Editing a minibinder against a ribonuclease III domain

The target was the RNase III domain of Ribonuclease 3 from Bifidobacterium longum: ANELLEALGTTLSPDLLVQALTHRSFSHEHPGVANYERLEFLGDAVLELVSTETLFTIHPDMTEGQLAKMRAKAVSEDALSAIAKTKLKVGPYILLGHGEAEQGGAEKNSILCDIVESLIGATFLEHG

The starting design was a minibinder of 91 residues: QSSPSSYTLAKILVVIIRILAAIESGDDDEEFELIRRLFDYLRRIANFKQLKRIIKFFKRAVEDSKNPERLEEILEEFEEGVEEDEEEEEQ

Modelled complex:
């Protein structure tokens, strides 16, 4: 496993990890290869739920309005893409089709954000 | 362990992401306090093998942060807490 997964203490199966890193442009060029979109869909829900639960637990004195604002910052596209780019450094591991790769897809905020969500989805699916 | 912890790995990942976000955005006392609370929460939900890996990851992550000295102090507090917890359970 790479540094990303080692820090999490997780052992995702290789197939699920590859799927979580596979953009639709790559799967379009390679028939039969699953892309990350279904994992992203699942991961979005998990991210929202767990962020809510975490903030609720650690800030018992905050109002709903305060919690909602704090949660929105943590799960925004800007926040997730910045983390993916600078701290998780997932870009080099993303499987992109040739056109998308040449257009700098590994640096695109929308794709980086999707990848964070798909990794969360994969982790939840395999390990909870 | 039990079914109630079935999504613990996803929870750990999300909490790590939240700590990283706070490290990226913050250099004030409120953000540092949030980071401490999130590390304390990790001690409640992760096992010692996981926590040791998490500490290793964050040692690297704080090196290129805006305020590495302050974050290193917080990380040391977290590491010491984990070691104390581990020693207590070994008895």
């Amino acid at each position: 496993a790479n540094e990303l997964l080692e820090a999490l203490g997780t052992t995702l199966s290789p197939d699920l990890l590859v799927q979580a890193l596979t953009h639709r442009s790559f799967s379009h060029e390679h028939p039969g290869v699953a892309n990350y979109e279904r994992l992203e869909f699942l991961g979005d829900a998990v991210l929202e739920l767990v962020s809510t639960e975490t903030l609720f637990t650690i800030h018992p004195d905050m109002t709903e309005g305060q919690l909602a604002k704090m949660r929105a910052k943590a799960v925004s596209e800007d926040a997730l893409s910045a983390i993916a780019k600078t701290k998780l450094k997932v870009g080099p591991y993303i499987l992109l089709g040739h056109g998308e790769a040449e257009q700098g897809g590994a640096e695109k905020n929308s794709i980086l954000c999707d990848i964070v969500e798909s990794l969360i989805g994969a982790t939840f699916l395999e390990h909870g | 362990q039990s079914s109630p912890s079935s999504y613990t790995l996803a929870k750990i990942l999300v909490v790590i992401i939240r700590i990283l976000a706070a490290i990226e955005s913050g250099d004030d006392d409120e953000e540092f306090e949030l980071i401490r609370r999130l590390f304390d929460y990790l001690r409640r939900i992760a096992n010692f093998k996981q926590l040791k890996r998490i500490i290793k990851f964050f040692k690297r992550a704080v090196e290129d942060s805006k305020n590495p000295e302050r974050l290193e102090e917080i990380l040391e507090e977290f590491e010491e807490g984990v070691e104390e917890d581990e020693e207590e359970e070994e008895q």

None of these binders was made or assayed, and every structure and outcome is a computed prediction.

The site was a largely helical surface, with hydrophobic target residues such as L47, V50, I83, I120 and F124 alongside the charged E3, E53 and K87. Binder helix 1 lay across the hydrophobic stretch, helix 2 met the target around T54 and I58, and helix 3 reached its N-terminal end. Each round edited the best design so far, called the current lead, beginning with the starting design.

Round 1 combined I17R, A21L and I23L in helix 1, and predicted affinity fell. Binder I17 had rested against target I120, whereas the arginine lay against target A74 and A79 in a shifted pose. Binder position 21 went from grazing target I83 to contacting target K73 and A74, and position 23 had no lasting contact either way. Putting a charge on a hydrophobic patch is a plausible cause, but the effects of the edits could not be separated. None was kept.

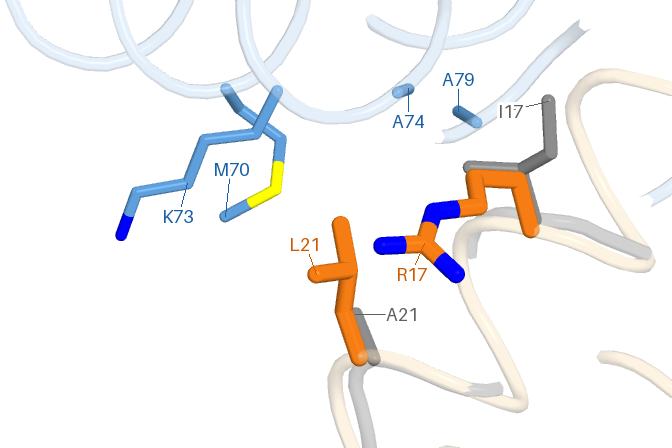
I17R and A21L near target M70, K73, A74 and A79, with the old binder laid onto the new pose, old side chains gray, new ones orange and target residues blue. Only one of the repeated predictions is pictured each time, with dashes for its possible hydrogen bonds; the text counts only contacts that most of the models share.

Round 2 tried L20M in helix 1, and computed binding went down sharply. The leucine had sat against target I83 and K87, and methionine retained these while also reaching target L88. Elsewhere, binder L9 and A10 lost their backbone hydrogen bonds to target G128, and binder E24 lost its hydrogen bond to target T86. The longer, more flexible side chain may have disturbed how the helix sat. Leucine stayed.

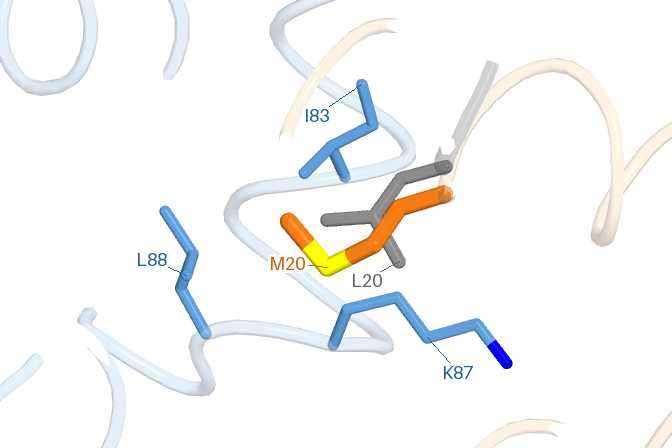
L20M beside target I83, K87 and L88.

Round 3 made A21V in helix 1, and predicted affinity rose. Alanine had only brushed target I83, but valine settled against both A79 and I83 of the target. Binder I17 also reached target I83, and binder S6 hydrogen-bonded to the backbone of target H127, although the backbone bonds to target G128 disappeared. A modestly larger hydrophobic group probably filled space that alanine had left empty. This design became the current lead.

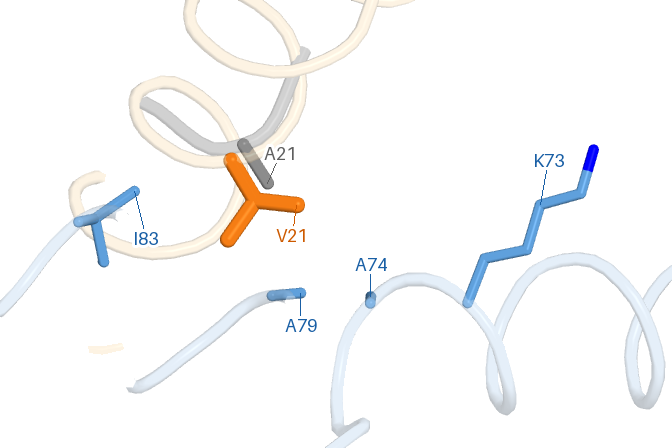
A21V among target K73, A74, A79 and I83.

In round 4, F57I in helix 3 reduced predicted binding. The phenylalanine had covered target E3, L4 and A7, and isoleucine no longer reached A7. The contact between binder I17 and target I83 also went. A broad aromatic ring may suit this part of the interface better than a compact branched side chain, and F57 was retained.

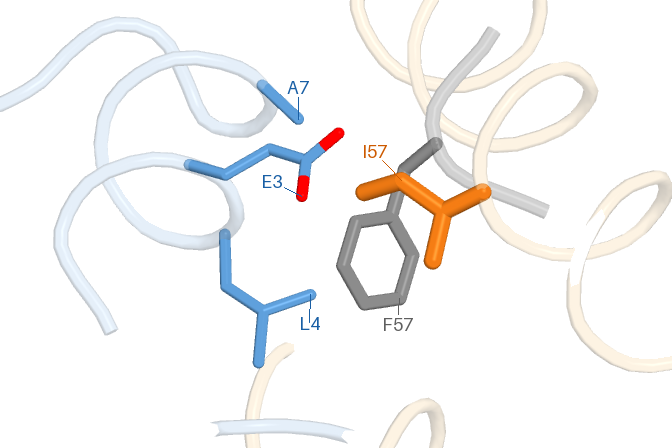
F57I next to target E3, L4 and A7.

Round 5 introduced L20F, and predicted affinity was far lower. Leucine had fitted against target I83 and K87, but the edited binder could not be placed reliably on the target, so there were no new contacts to interpret. The ring may have been too bulky for the space. The edit was discarded.

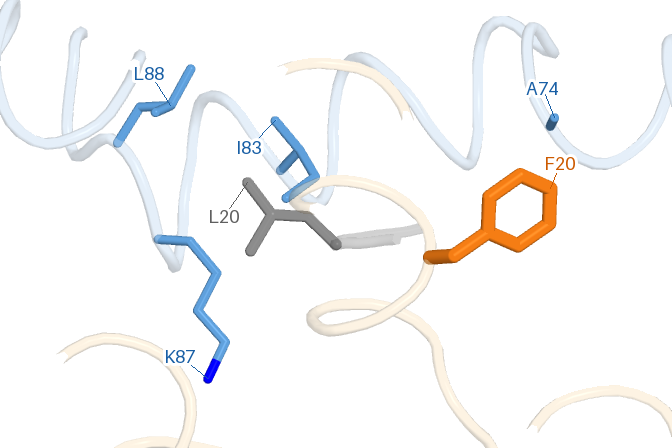
L20F with target A74, I83, K87 and L88.

Round 6 tried L38M in helix 2, leaving predicted binding essentially unchanged. Both side chains leaned on target I58, which suggests that either could supply the hydrophobic surface needed there. A salt bridge between binder E31 and target K73 appeared, as did backbone hydrogen bonds to target G128, without a clear benefit. The current lead kept L38.

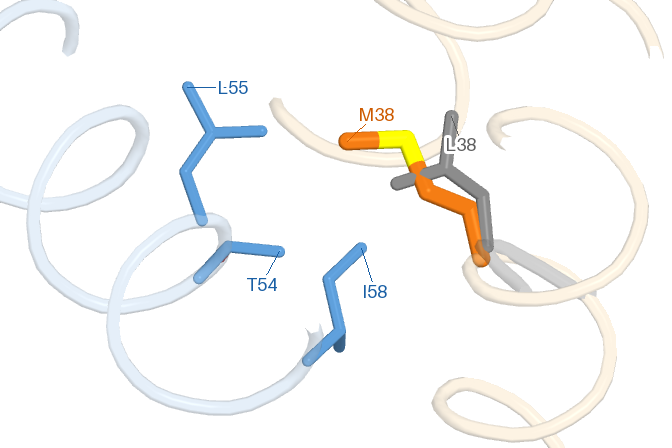
L38M near target T54, L55 and I58.

With F57V in round 7, computed binding went down. Where the ring had spanned target E3, L4 and A7, valine only skimmed A7. As with isoleucine, a smaller side chain covered less of the target's N-terminal helix, which may account for the loss. The edit was dropped.

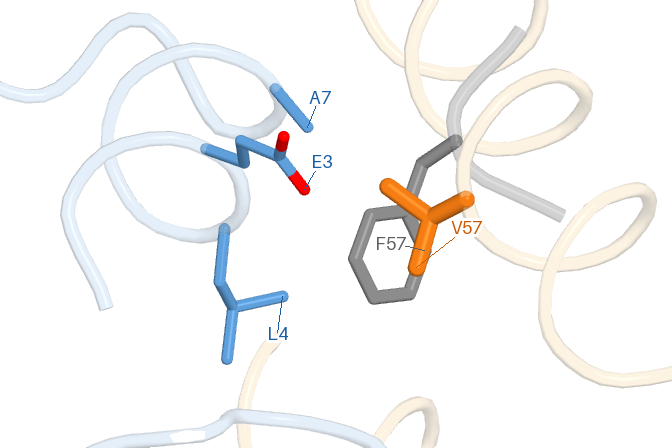
F57V alongside target E3, L4 and A7.

Round 8 made L20I, and predicted affinity fell steeply. Isoleucine touched target I83 and K87 just as leucine had, so the local contacts did not explain the drop. Farther away, binder S6 lost its hydrogen bond to target H127, and binder F57 lost touch with target A7. Since methionine, phenylalanine and even an isomer of leucine had all fared badly, the position appeared to depend on leucine's particular shape. L20 remained.

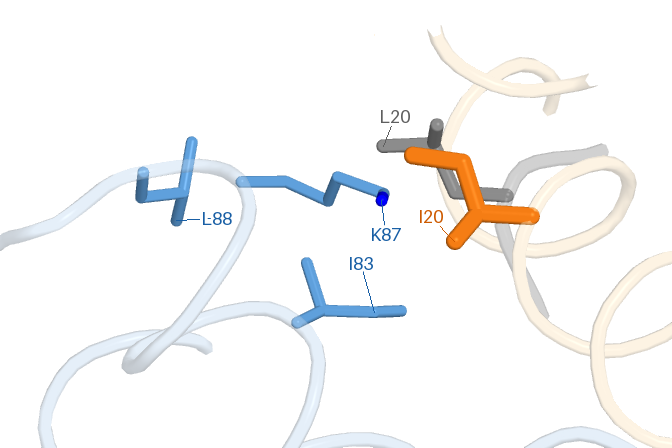
L20I against target I83, K87 and L88.

Round 9 combined S6G and I17L in helix 1 with R53M in helix 3, and predicted binding was improved. Glycine gave up the serine's hydrogen bonds to target H127 and only grazed target T123 and F124. Leucine at binder position 17 held on to target I83 and I120 and added target L88. Methionine at binder position 53 lay against target E6 and A7, where arginine had met A7 and G9. Fuller hydrophobic packing by the leucine is one possible explanation, but no edit was tried alone, so none can take the credit. All three passed into the current lead.

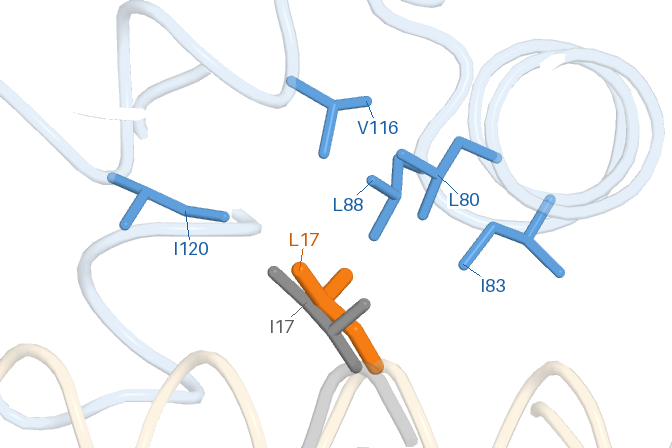
I17L among target L80, I83, L88, V116 and I120.

After K11L in helix 1, in round 10, predicted affinity was about the same. Lysine had lain against target V50 and formed a salt bridge with target E53, while leucine made only glancing contact with target V50 and T54. Salt bridges near solvent often contribute little overall, because the charges must shed water to pair, and that may have applied here. K11 was kept.

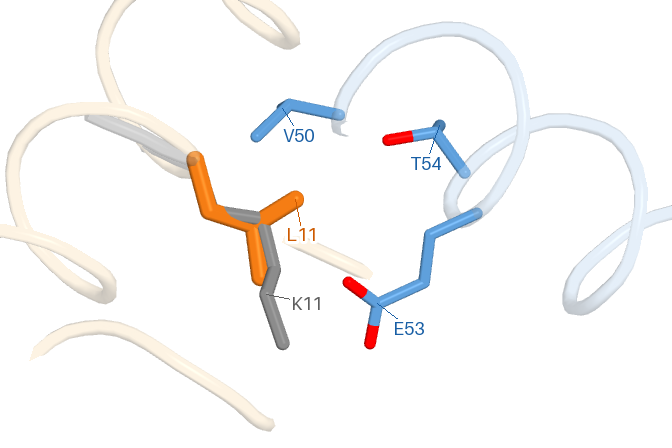
K11L near target V50, E53 and T54.

Round 11 applied F57I to the current lead, and predicted affinity was lower. In this background the phenylalanine only brushed target L88, whereas isoleucine made contact with target L4, so direct coverage of the target could not explain the result. However, binder L17 lost target I83 and I120, and binder E31 lost its salt bridge to target K73. The ring may therefore also help to hold the binder's helices in position. F57 stayed.

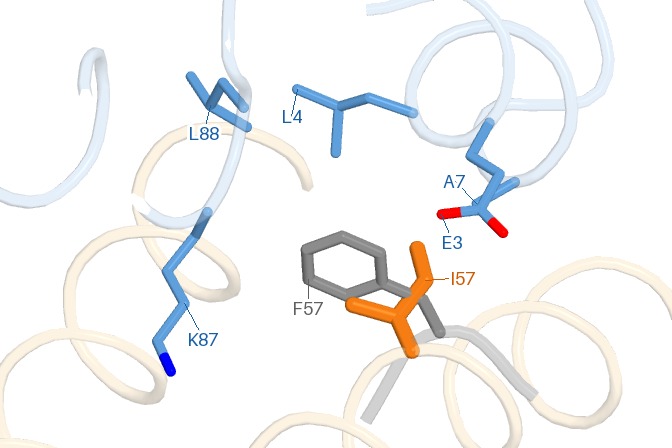
F57I with target E3, L4, A7, K87 and L88.

Round 12 placed S5E in the loop before helix 1, and computed binding hardly moved. Serine had made no lasting contact, and glutamate only just reached target H127. Small changes in the contacts of helix 3 brought no net gain. The position seemed too peripheral to matter much, and the edit was not carried forward.

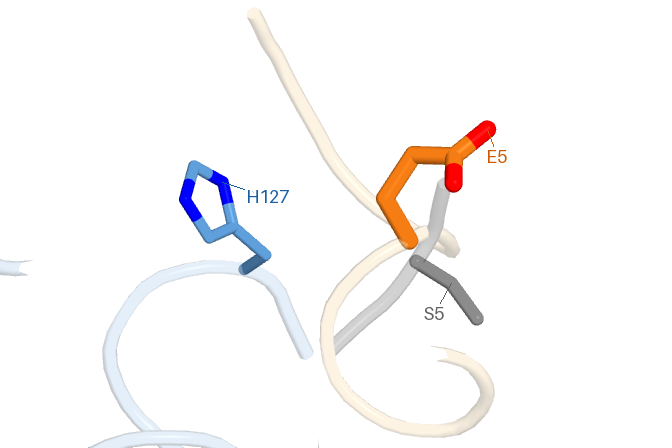
S5E beside target H127.

Round 13 made R18M in helix 1, and computed binding went up. Arginine had rested on target A74, while methionine lay against target S51, T54 and L55. Nearby, binder V14 gained target S51 and binder V21 gained target A74. A flexible, uncharged side chain probably fitted against this uncharged patch without the cost of partly burying a charge. The edit joined the current lead.

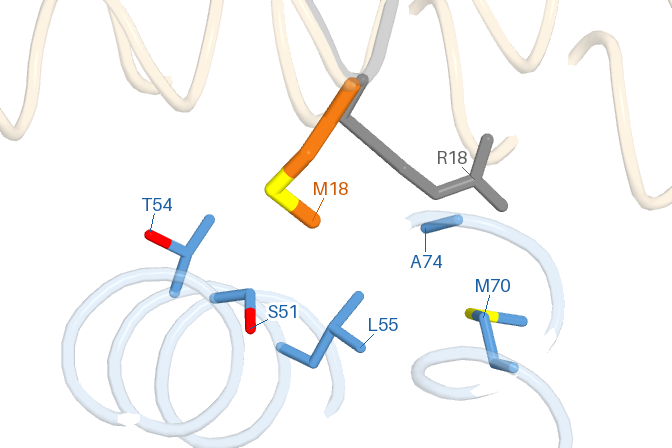
R18M among target S51, T54, L55, M70 and A74.

In round 14, I54L in helix 3 left predicted binding about where it was. Neither side chain had a persistent contact with the target, consistent with a conservative swap outside the interface. The binder kept I54.

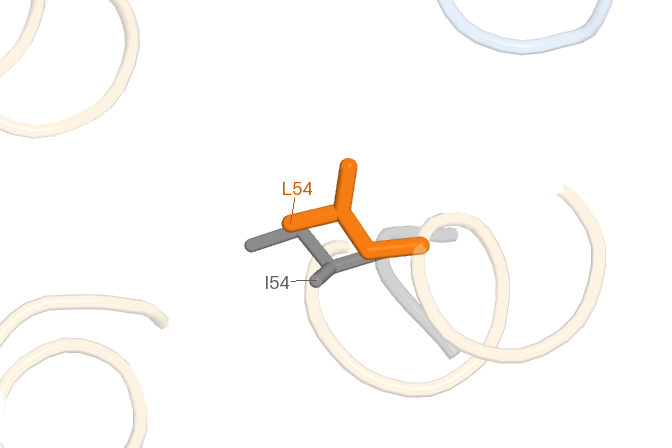
I54L, with no target residue close enough to be drawn.

Round 15 introduced V15R in helix 1, and predicted binding was greatly reduced. Valine had scarcely met target T54. Arginine pressed against that residue, hydrogen-bonded to it and formed a salt bridge with target E53. Meanwhile binder K11 lost its own bridge to target E53, and binder Y7 lost target V50. Losing the K11 bridge had cost little in round 10, so crowding or the desolvation of arginine seems a likelier cause, though the contacts did not settle it. The edit was rejected.

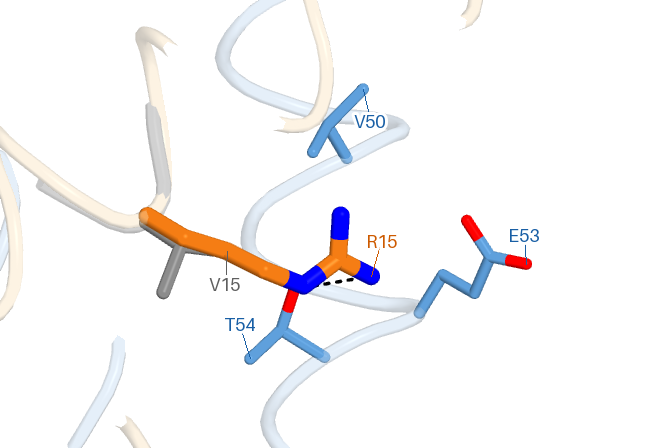
V15R next to target V50, E53 and T54.

Round 16 tried V14I in helix 1, and predicted affinity held roughly steady. Both residues contacted target L47, V50 and I120, with isoleucine exchanging target S51 for V46. The patch apparently had room for an extra carbon but gained nothing from it, and V14 remained.

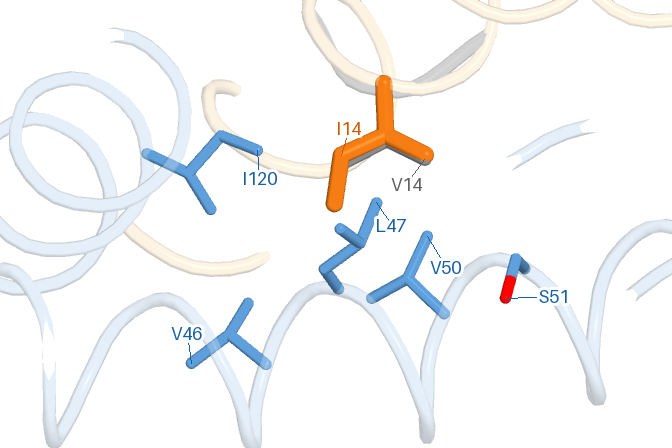
V14I among target V46, L47, V50, S51 and I120.

Round 17 made L34I in helix 2, and predicted binding was effectively unchanged. Each isomer rested on target M70. Unlike binder position 20, this position seemed indifferent to where the side chain branched. L34 was retained.

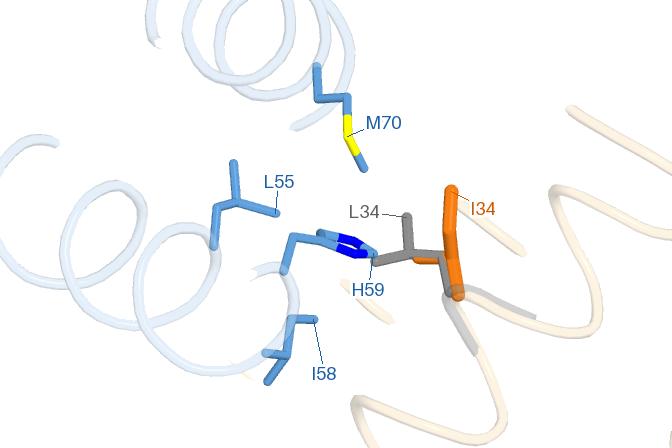
L34I near target L55, I58, H59 and M70.

The best design overall came from round 13 and carried S6G, I17L, R18M, A21V and R53M, with a predicted affinity far higher than that of the start. Its sequence was: QSSPSGYTLAKILVVILMILVAIESGDDDEEFELIRRLFDYLRRIANFKQLKMIIKFFKRAVEDSKNPERLEEILEEFEEGVEEDEEEEEQ

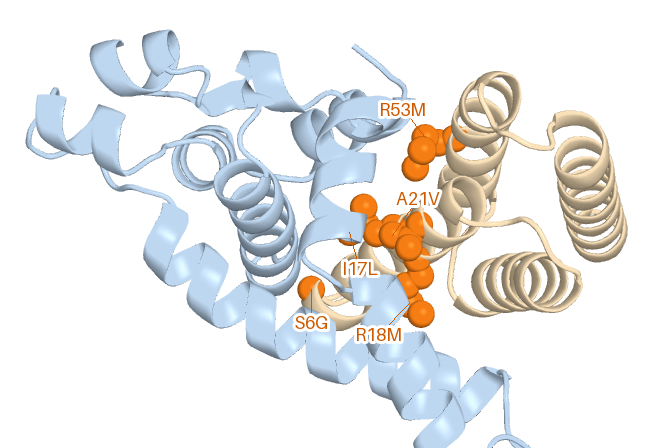
The whole final complex, with the target pale blue, the binder pale orange and the side chains that differ from the start as orange spheres.

Against this target, the predictions favored a closely fitted hydrophobic face on binder helix 1. That meant valine or isoleucine at position 14 against target L47, V50 and I120, methionine at 18 against target S51, T54 and L55, and valine at 21 against target A79 and I83. Leucine at binder position 17 bridged target I83, L88 and I120, although it was only tried together with other edits. Binder position 20, against target I83 and K87, was especially strict, favoring leucine strongly over methionine, phenylalanine and isoleucine.

Around that face, the predictions favored phenylalanine at binder position 57 and tolerated similar hydrophobic residues at 34 and 38, facing target M70 and I58. Binder Y7, R37, Y41 and R60 also contacted the target in the final model but were never varied. The predictions argued against shrinking F57, against arginine at binder positions 15 and 18 and possibly 17, and against assuming that a new salt bridge or hydrogen bond will raise computed affinity.